# Shaping a minibinder against an N-acetyltransferase

The target is an N-acetyltransferase from Actinomycetota, or possibly one domain of it. Its site is mostly helix and loop, with many acidic side chains set among nonpolar ones.

Target sequence: MQFVPDDFDPPLSLETDDFRLEPLGPEHNERDHGAWMSSIDHIHATPGFPDGNWPTAMSLERNLEDLEMHARHFVERIGFTYSVLDGDDVVGCVYIYPTKLDDHDADVSSWVTERRASLDAPLWQAVSAWIADVWPFASPRYDGR

Starting minibinder, 74 residues: QRRLSRRERRREGRKRRARARKRRAKFMMPLLGRIFERALASGMSEEAAAAIVGDLLEAFIANLRSDIEADLAE

The two are predicted to dock like this:
Amino acid sequence: MQFVPDDFDPPLSLETDDFRLEPLGPEHNERDHGAWMSSIDHIHATPGFPDGNWPTAMSLERNLEDLEMHARHFVERIGFTYSVLDGDDVVGCVYIYPTKLDDHDADVSSWVTERRASLDAPLWQAVSAWIADVWPFASPRYDGR
Amino acid sequence: QRRLSRRERRREGRKRRARARKRRAKFMMPLLGRIFERALASGMSEEAAAAIVGDLLEAFIANLRSDIEADLAE
């Protein structure tokens, strides 16, 4: 069973006045690691993250393995992860992955850093609109803000 | 209106999937280029950046070949 149709081209960006999204990859490792490591408790309090094992402190090398996996998933079209950027800074991340839930066709989740907590609702609104307008899902799950 | 034969439906499906593979290949070039450029900008050596891009390209090619083989088996 394929996650997205053969003729779907996942977007390479989402641009807003306050932030932009681009596919998460190994090139983001130091900034991504720093961003979520500074925000562990904040992310655990974010809808979609409260009971998961991640985030838990990990080495930069371990984080690189995760980012390599996310980049591979993107190319293989089995899951799509985007870094959220403001200028050169990583301020969050968006995950679009298959779900095990019967009444949904995708799981969407996102976090922002504690220092940029005010971006959480705008990010949720922008991503929600983006999923509805561009992505091929009829019933995505994306816990509200 | 005449009903398409089983052979005709299979042919149309293969054409649609072939067009999609072409679009995916054209899509891949900007993505890999962006990854290479930003890896260098983050301080990675050219060798490390090329290895990352090479691994992703290899995964992409493997997926294309798998899709083509599935079409040929149809």

On the target, the site takes in loop residues D6 to P10 and L12, strand residue E22, helical residues P26, E27 and E30, and a helical face running from E61 to E76, followed by R77. All structures and binding outcomes here are computed, and none is measured.

Each design is compared with the parent, meaning the best design so far, and its substitutions carry forward only if it becomes the new parent. The first parent is the starting minibinder, which cannot be placed on the target with confidence.

## The middle of each binder helix

Does F27->Q give this binder better predicted affinity than the parent has?

Prediction: No, about equal affinity. In binder helix 1, the polar Q27 only grazes target D9. The parent has no reliable placement, so the role of its aromatic ring cannot be compared. F27 stays.

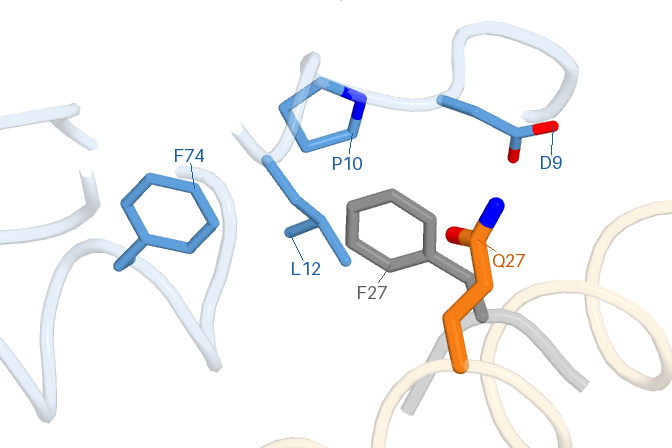
F27->Q, with the old side chain in gray, the new one in orange, and target D9, P10, L12 and F74 in blue. The close-ups each come from a single predicted structure, whose polar contacts are dashed; the discussion ignores those that don't recur across predictions.

Would ordering I52->Y give you a better binder than the parent?

Prediction: No, a worse binder is expected. A large aromatic side chain replaces a branched aliphatic one in binder helix 2. Neither version settles convincingly on the target, so no contacts explain the decline.

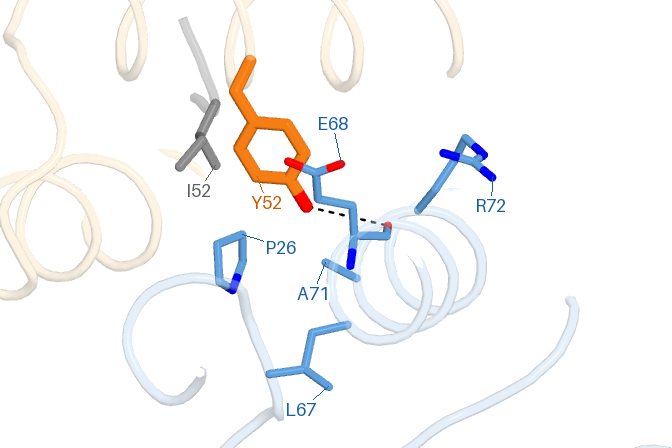
I52->Y with target P26, L67, E68, A71 and R72.

Is A39->L likely to harm binding?

Prediction: No, it is likely to be highly beneficial. Where the parent has no dependable pose, this design rests L39, in binder helix 1, against target P26 and E27. Leucine plausibly reaches the proline ring and the nonpolar stem of the glutamate where alanine falls short. This design becomes the parent.

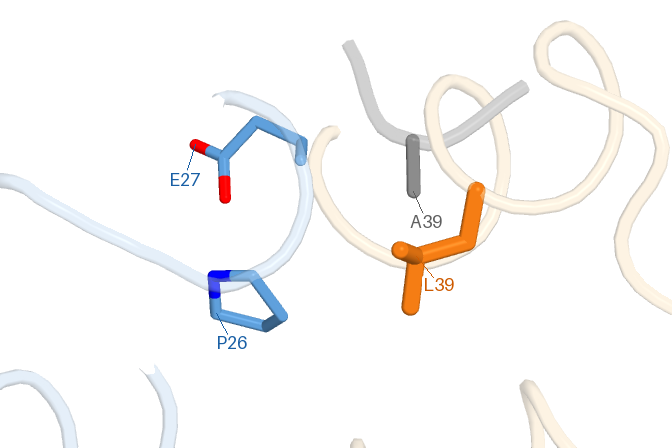
A39->L with target P26 and E27.

If you try G54->I, what outcome for binding should you anticipate?

Prediction: A large decline. Position 54 of binder helix 2 makes no lasting target contact as either glycine or isoleucine, so contacts do not explain the result. The added bulk may disturb how the binder's own helices fit together.

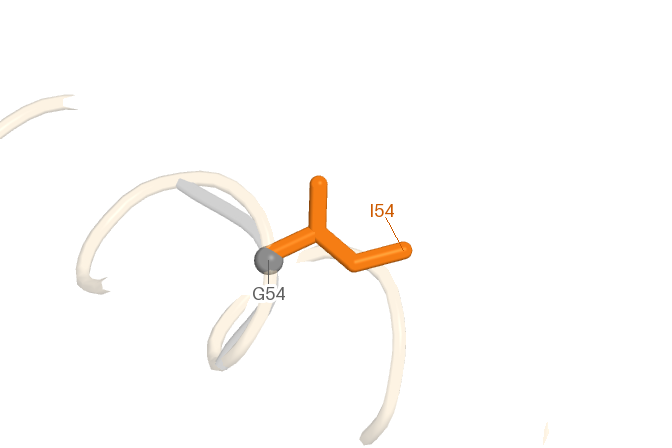
G54->I, with no target residue near enough to be drawn.

## The target's acidic loop and helical surface

Does R16->Y strengthen or weaken the modelled complex?

Prediction: It weakens it. In binder helix 1, R16 lies against target D7 and forms a salt bridge with it. Tyrosine still touches D7 and hydrogen bonds to its side chain and backbone, but has no charge. Elsewhere, binder F27 gains contact with target D9, while binder R17 loses target D6. The new hydrogen bonds apparently do not repay what is lost.

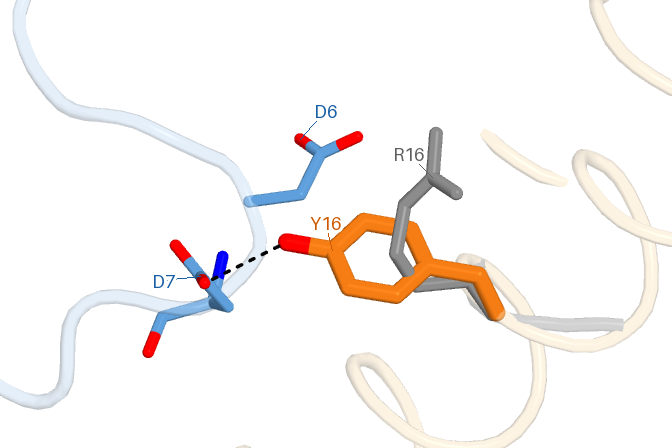
R16->Y with target D6 and D7, the old binder laid onto the new pose.

Does M28->W/I52->N give better predicted affinity than the parent has?

Prediction: No, far poorer affinity. In the parent, M28 of helix 1 meets target V75, and I52 of helix 2 sits against target P26 and E68. With one enlarged and the other made polar, the binder has no trustworthy placement. Either substitution, or both, could be responsible.

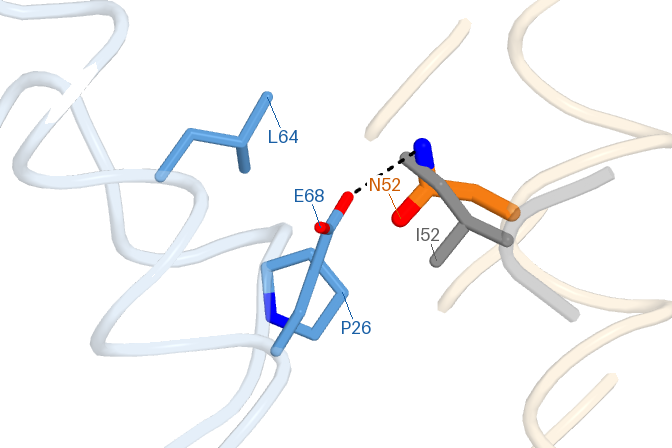
I52->N with target P26, L64 and E68.

Would ordering F27->M/L56->Y give you a better binder than the parent?

Prediction: No, a much worse binder is expected. Binder F27 only brushes target L12, whereas L56, in binder helix 2, nestles against target A71 and R72. The new design cannot be positioned reliably. Crowding by tyrosine is a reasonable guess, though the pair does not separate the two effects.

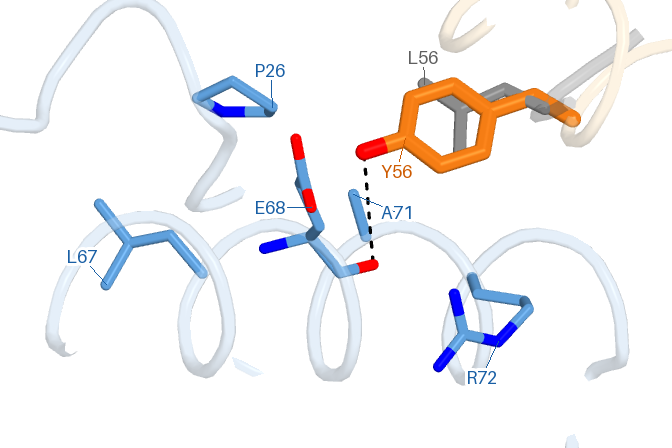
L56->Y with target P26, L67, E68, A71 and R72.

Is M28->Y/R38->E likely to harm binding?

Prediction: Yes, it is likely harmful. Binder Y28 keeps methionine's contact with target V75 and adds target F74. Further along helix 1, R38 gives up salt bridges to target E22 and E27, and the glutamate replacing it puts a negative charge against E27. Repulsion is a plausible cause, but the tyrosine may also contribute.

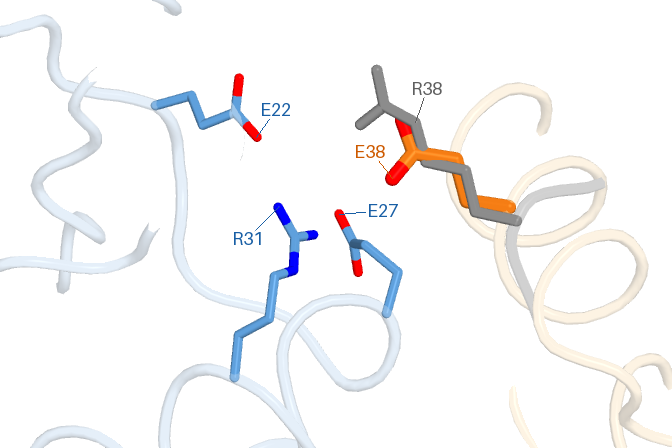
R38->E with target E22, E27 and R31.

If you try I52->K, what should you anticipate for binding?

Prediction: A large decline. Binder I52 packs against target P26 and E68, and with lysine the whole pose becomes uncertain, even though lysine could in principle pair with E68. Tyrosine and asparagine here also appear in poorer designs, suggesting that this spot prefers a compact, nonpolar side chain.

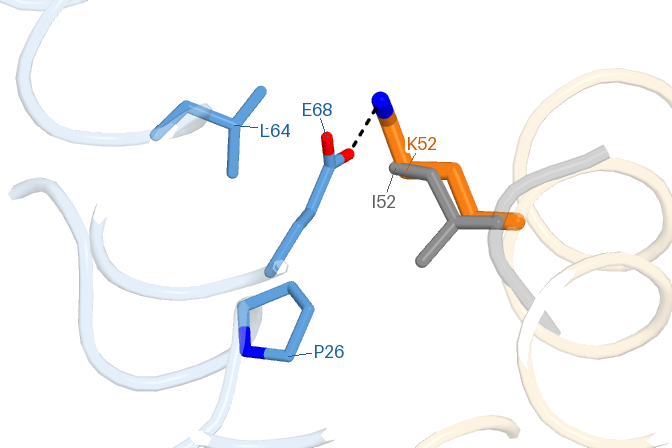
I52->K with target P26, L64 and E68.

Does R24->E strengthen or weaken the modelled complex?

Prediction: It weakens it greatly. R24, in binder helix 1, touches the similarly charged target R77, so reversing its charge looks attractive. Yet the glutamate design finds no convincing pose. Target D6 and D9 are also nearby, and their negative charge probably matters more than the single arginine.

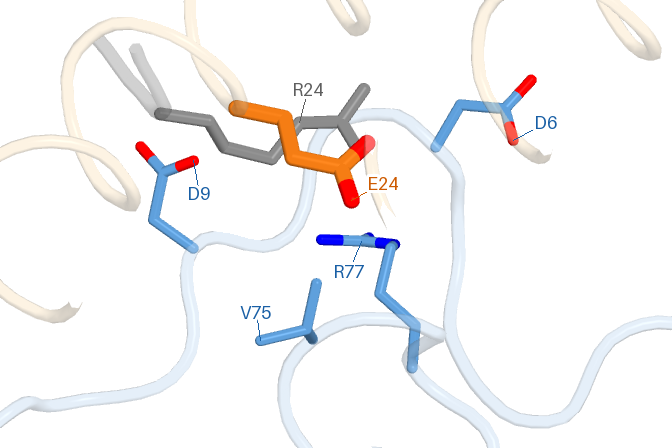
R24->E with target D6, D9, V75 and R77.

## Along the target's helical face

Does A48->R give better predicted affinity than the parent has?

Prediction: Yes, better affinity. A48, in binder helix 2, has no consistent contact with the target, while arginine forms a salt bridge with target E61. The long, positive side chain seems to extend the interface to an acid that alanine cannot reach. This design, carrying L39 and R48, becomes the parent.

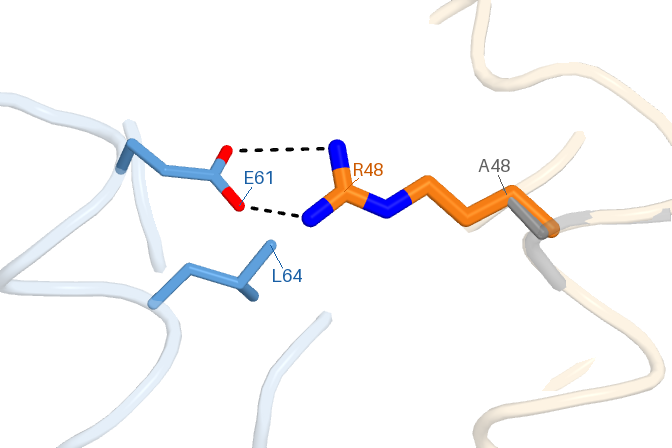
A48->R with target E61 and L64.

Would ordering L31->W give you a better binder than the parent?

Prediction: No, a worse binder is expected. L31, in binder helix 1, makes no persistent target contact, and tryptophan reaches target P23 and F74. However, binder R23 loses its hydrogen bond to the backbone of target D7, and binder L39 loses touch with target E27. The large ring may gain its contacts by nudging the helix out of position.

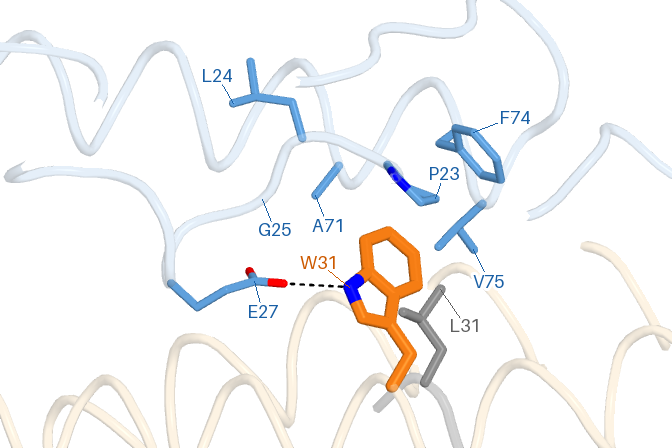
L31->W with nearby target residues, including P23, E27 and F74.

Is L56->F likely to harm binding?

Prediction: Yes, it is likely very harmful. Binder L56 fits against target A71 and R72, whereas phenylalanine leaves the binder without a credible pose. Both side chains are hydrophobic, so shape is the probable issue. The earlier design containing Y56 also fits the idea that there is too little room for a ring.

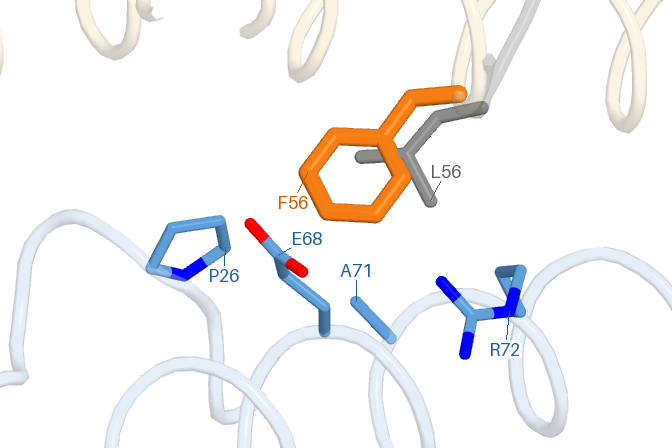
L56->F with target P26, E68, A71 and R72.

## Where the helical face meets the acidic loop

If you try R16->K/A59->D, what should you anticipate for binding?

Prediction: A large decline. Binder R16 only skims target D7 in this parent, and lysine does the same. In binder helix 2, A59 lightly touches target R72, V75 and E76, while aspartate presses on R72 and E76, bringing like charges together at E76. Binder A20 also loses contact with target D7. Repulsion may contribute, but neither substitution is tested alone.

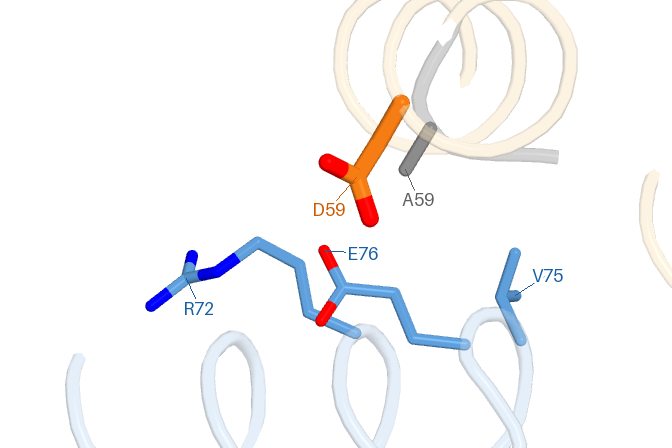
A59->D with target R72, V75 and E76.

Does A20->H/F60->V strengthen or weaken the modelled complex?

Prediction: It weakens it. In binder helix 1, H20 keeps alanine's contact with target D7 and adds target D6. In helix 2, V60 still meets target V75, with a smaller side chain than phenylalanine. Binder I35 gains target P26, but binder R17 loses target D6 and binder N63 loses its hydrogen bond to the backbone of target E76. The binder seems to shift, and either substitution could be the cause.

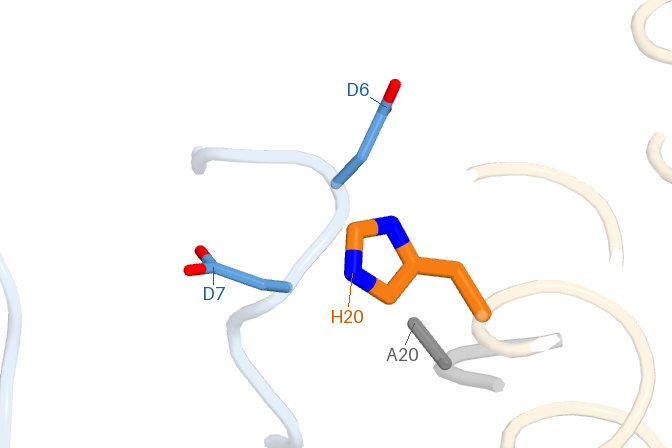
A20->H with target D6 and D7.

Does A59->Q give better predicted affinity than the parent has?

Prediction: No, far poorer affinity. Glutamine trades alanine's glancing contacts with target R72, V75 and E76 for packing against R72 alone, and binder N63 again loses its backbone partner, target E76. Since this neutral substitution fares badly, as does the design containing D59, size probably matters here regardless of charge.

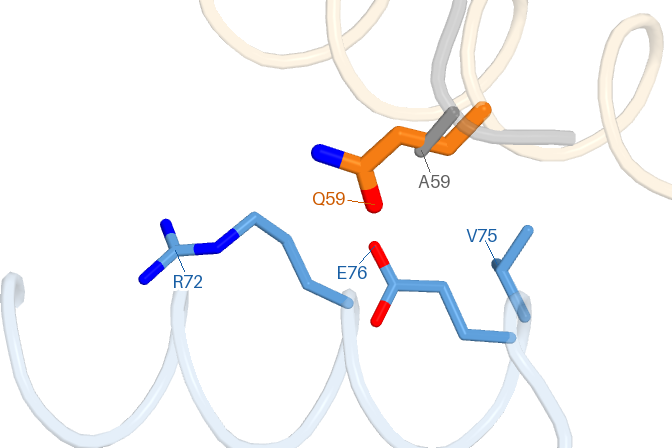
A59->Q with target R72, V75 and E76.

Would ordering F27->Q/D67->Q give you a better binder than the parent?

Prediction: Yes, a better binder is expected. Binder position 27 rests on target L12 both before and after. In binder helix 2, D67 sits near the likewise negative target D6, whereas neutral Q67 packs against it. Binder R24 gains a hydrogen bond to the backbone of target D6 and a salt bridge with target D9, while binder R23 loses its hydrogen bond to the backbone of target D7.

Relief of repulsion is a plausible explanation. F27->Q alone makes little difference in the starting design, but that background has no reliable pose, so the credit stays with the pair. Both substitutions carry forward.

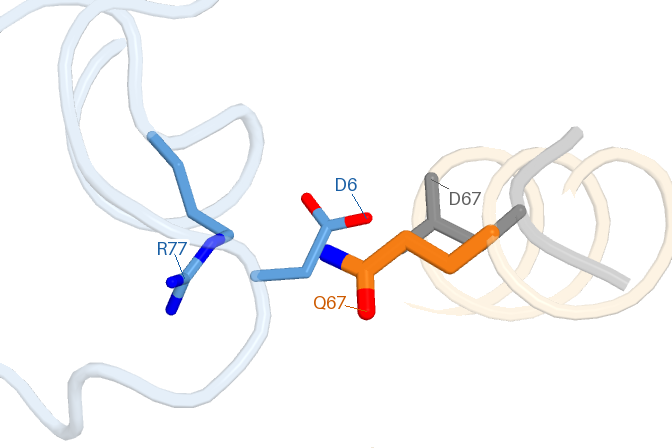
D67->Q with target D6 and R77.

## The whole interface

The best design overall is F27->Q/A39->L/A48->R/D67->Q. It is predicted to bind far better than the start, and its interface is modelled with confidence.

Final sequence: QRRLSRRERRREGRKRRARARKRRAKQMMPLLGRIFERLLASGMSEERAAAIVGDLLEAFIANLRSQIEADLAE

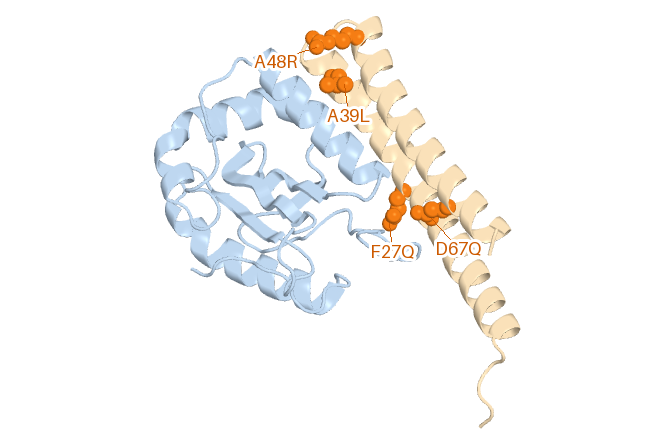
The whole final complex, with the target in pale blue, the binder in pale orange, and side chains that differ from the start as orange spheres.

The predictions favor positive side chains facing this target's acids. Binder R16 pairs with target D7, R23 and R24 with target D9, R38 with target E22, and R48 with target E61. Neutral amides serve alongside them: binder N63 hydrogen bonds to the backbone of target E76, and binder Q67 lies against target D6.

They also favor nonpolar side chains of fitting size. Binder L39 and I52 flank target P26, binder L56 meets target A71 and R72, and binder M28 and F60 cover target V75. Medium aliphatic side chains appear to suit binder positions 39, 52 and 56, while G54 and A59 are best left small.

The predictions disfavor aromatic rings at binder positions 16, 31, 52 and 56, even where they add contacts, and polar or charged side chains at 52. They also argue against acidic side chains near the target's own acids, most directly at binder position 24 and, on the evidence of paired substitutions, at 38, 59 and 67.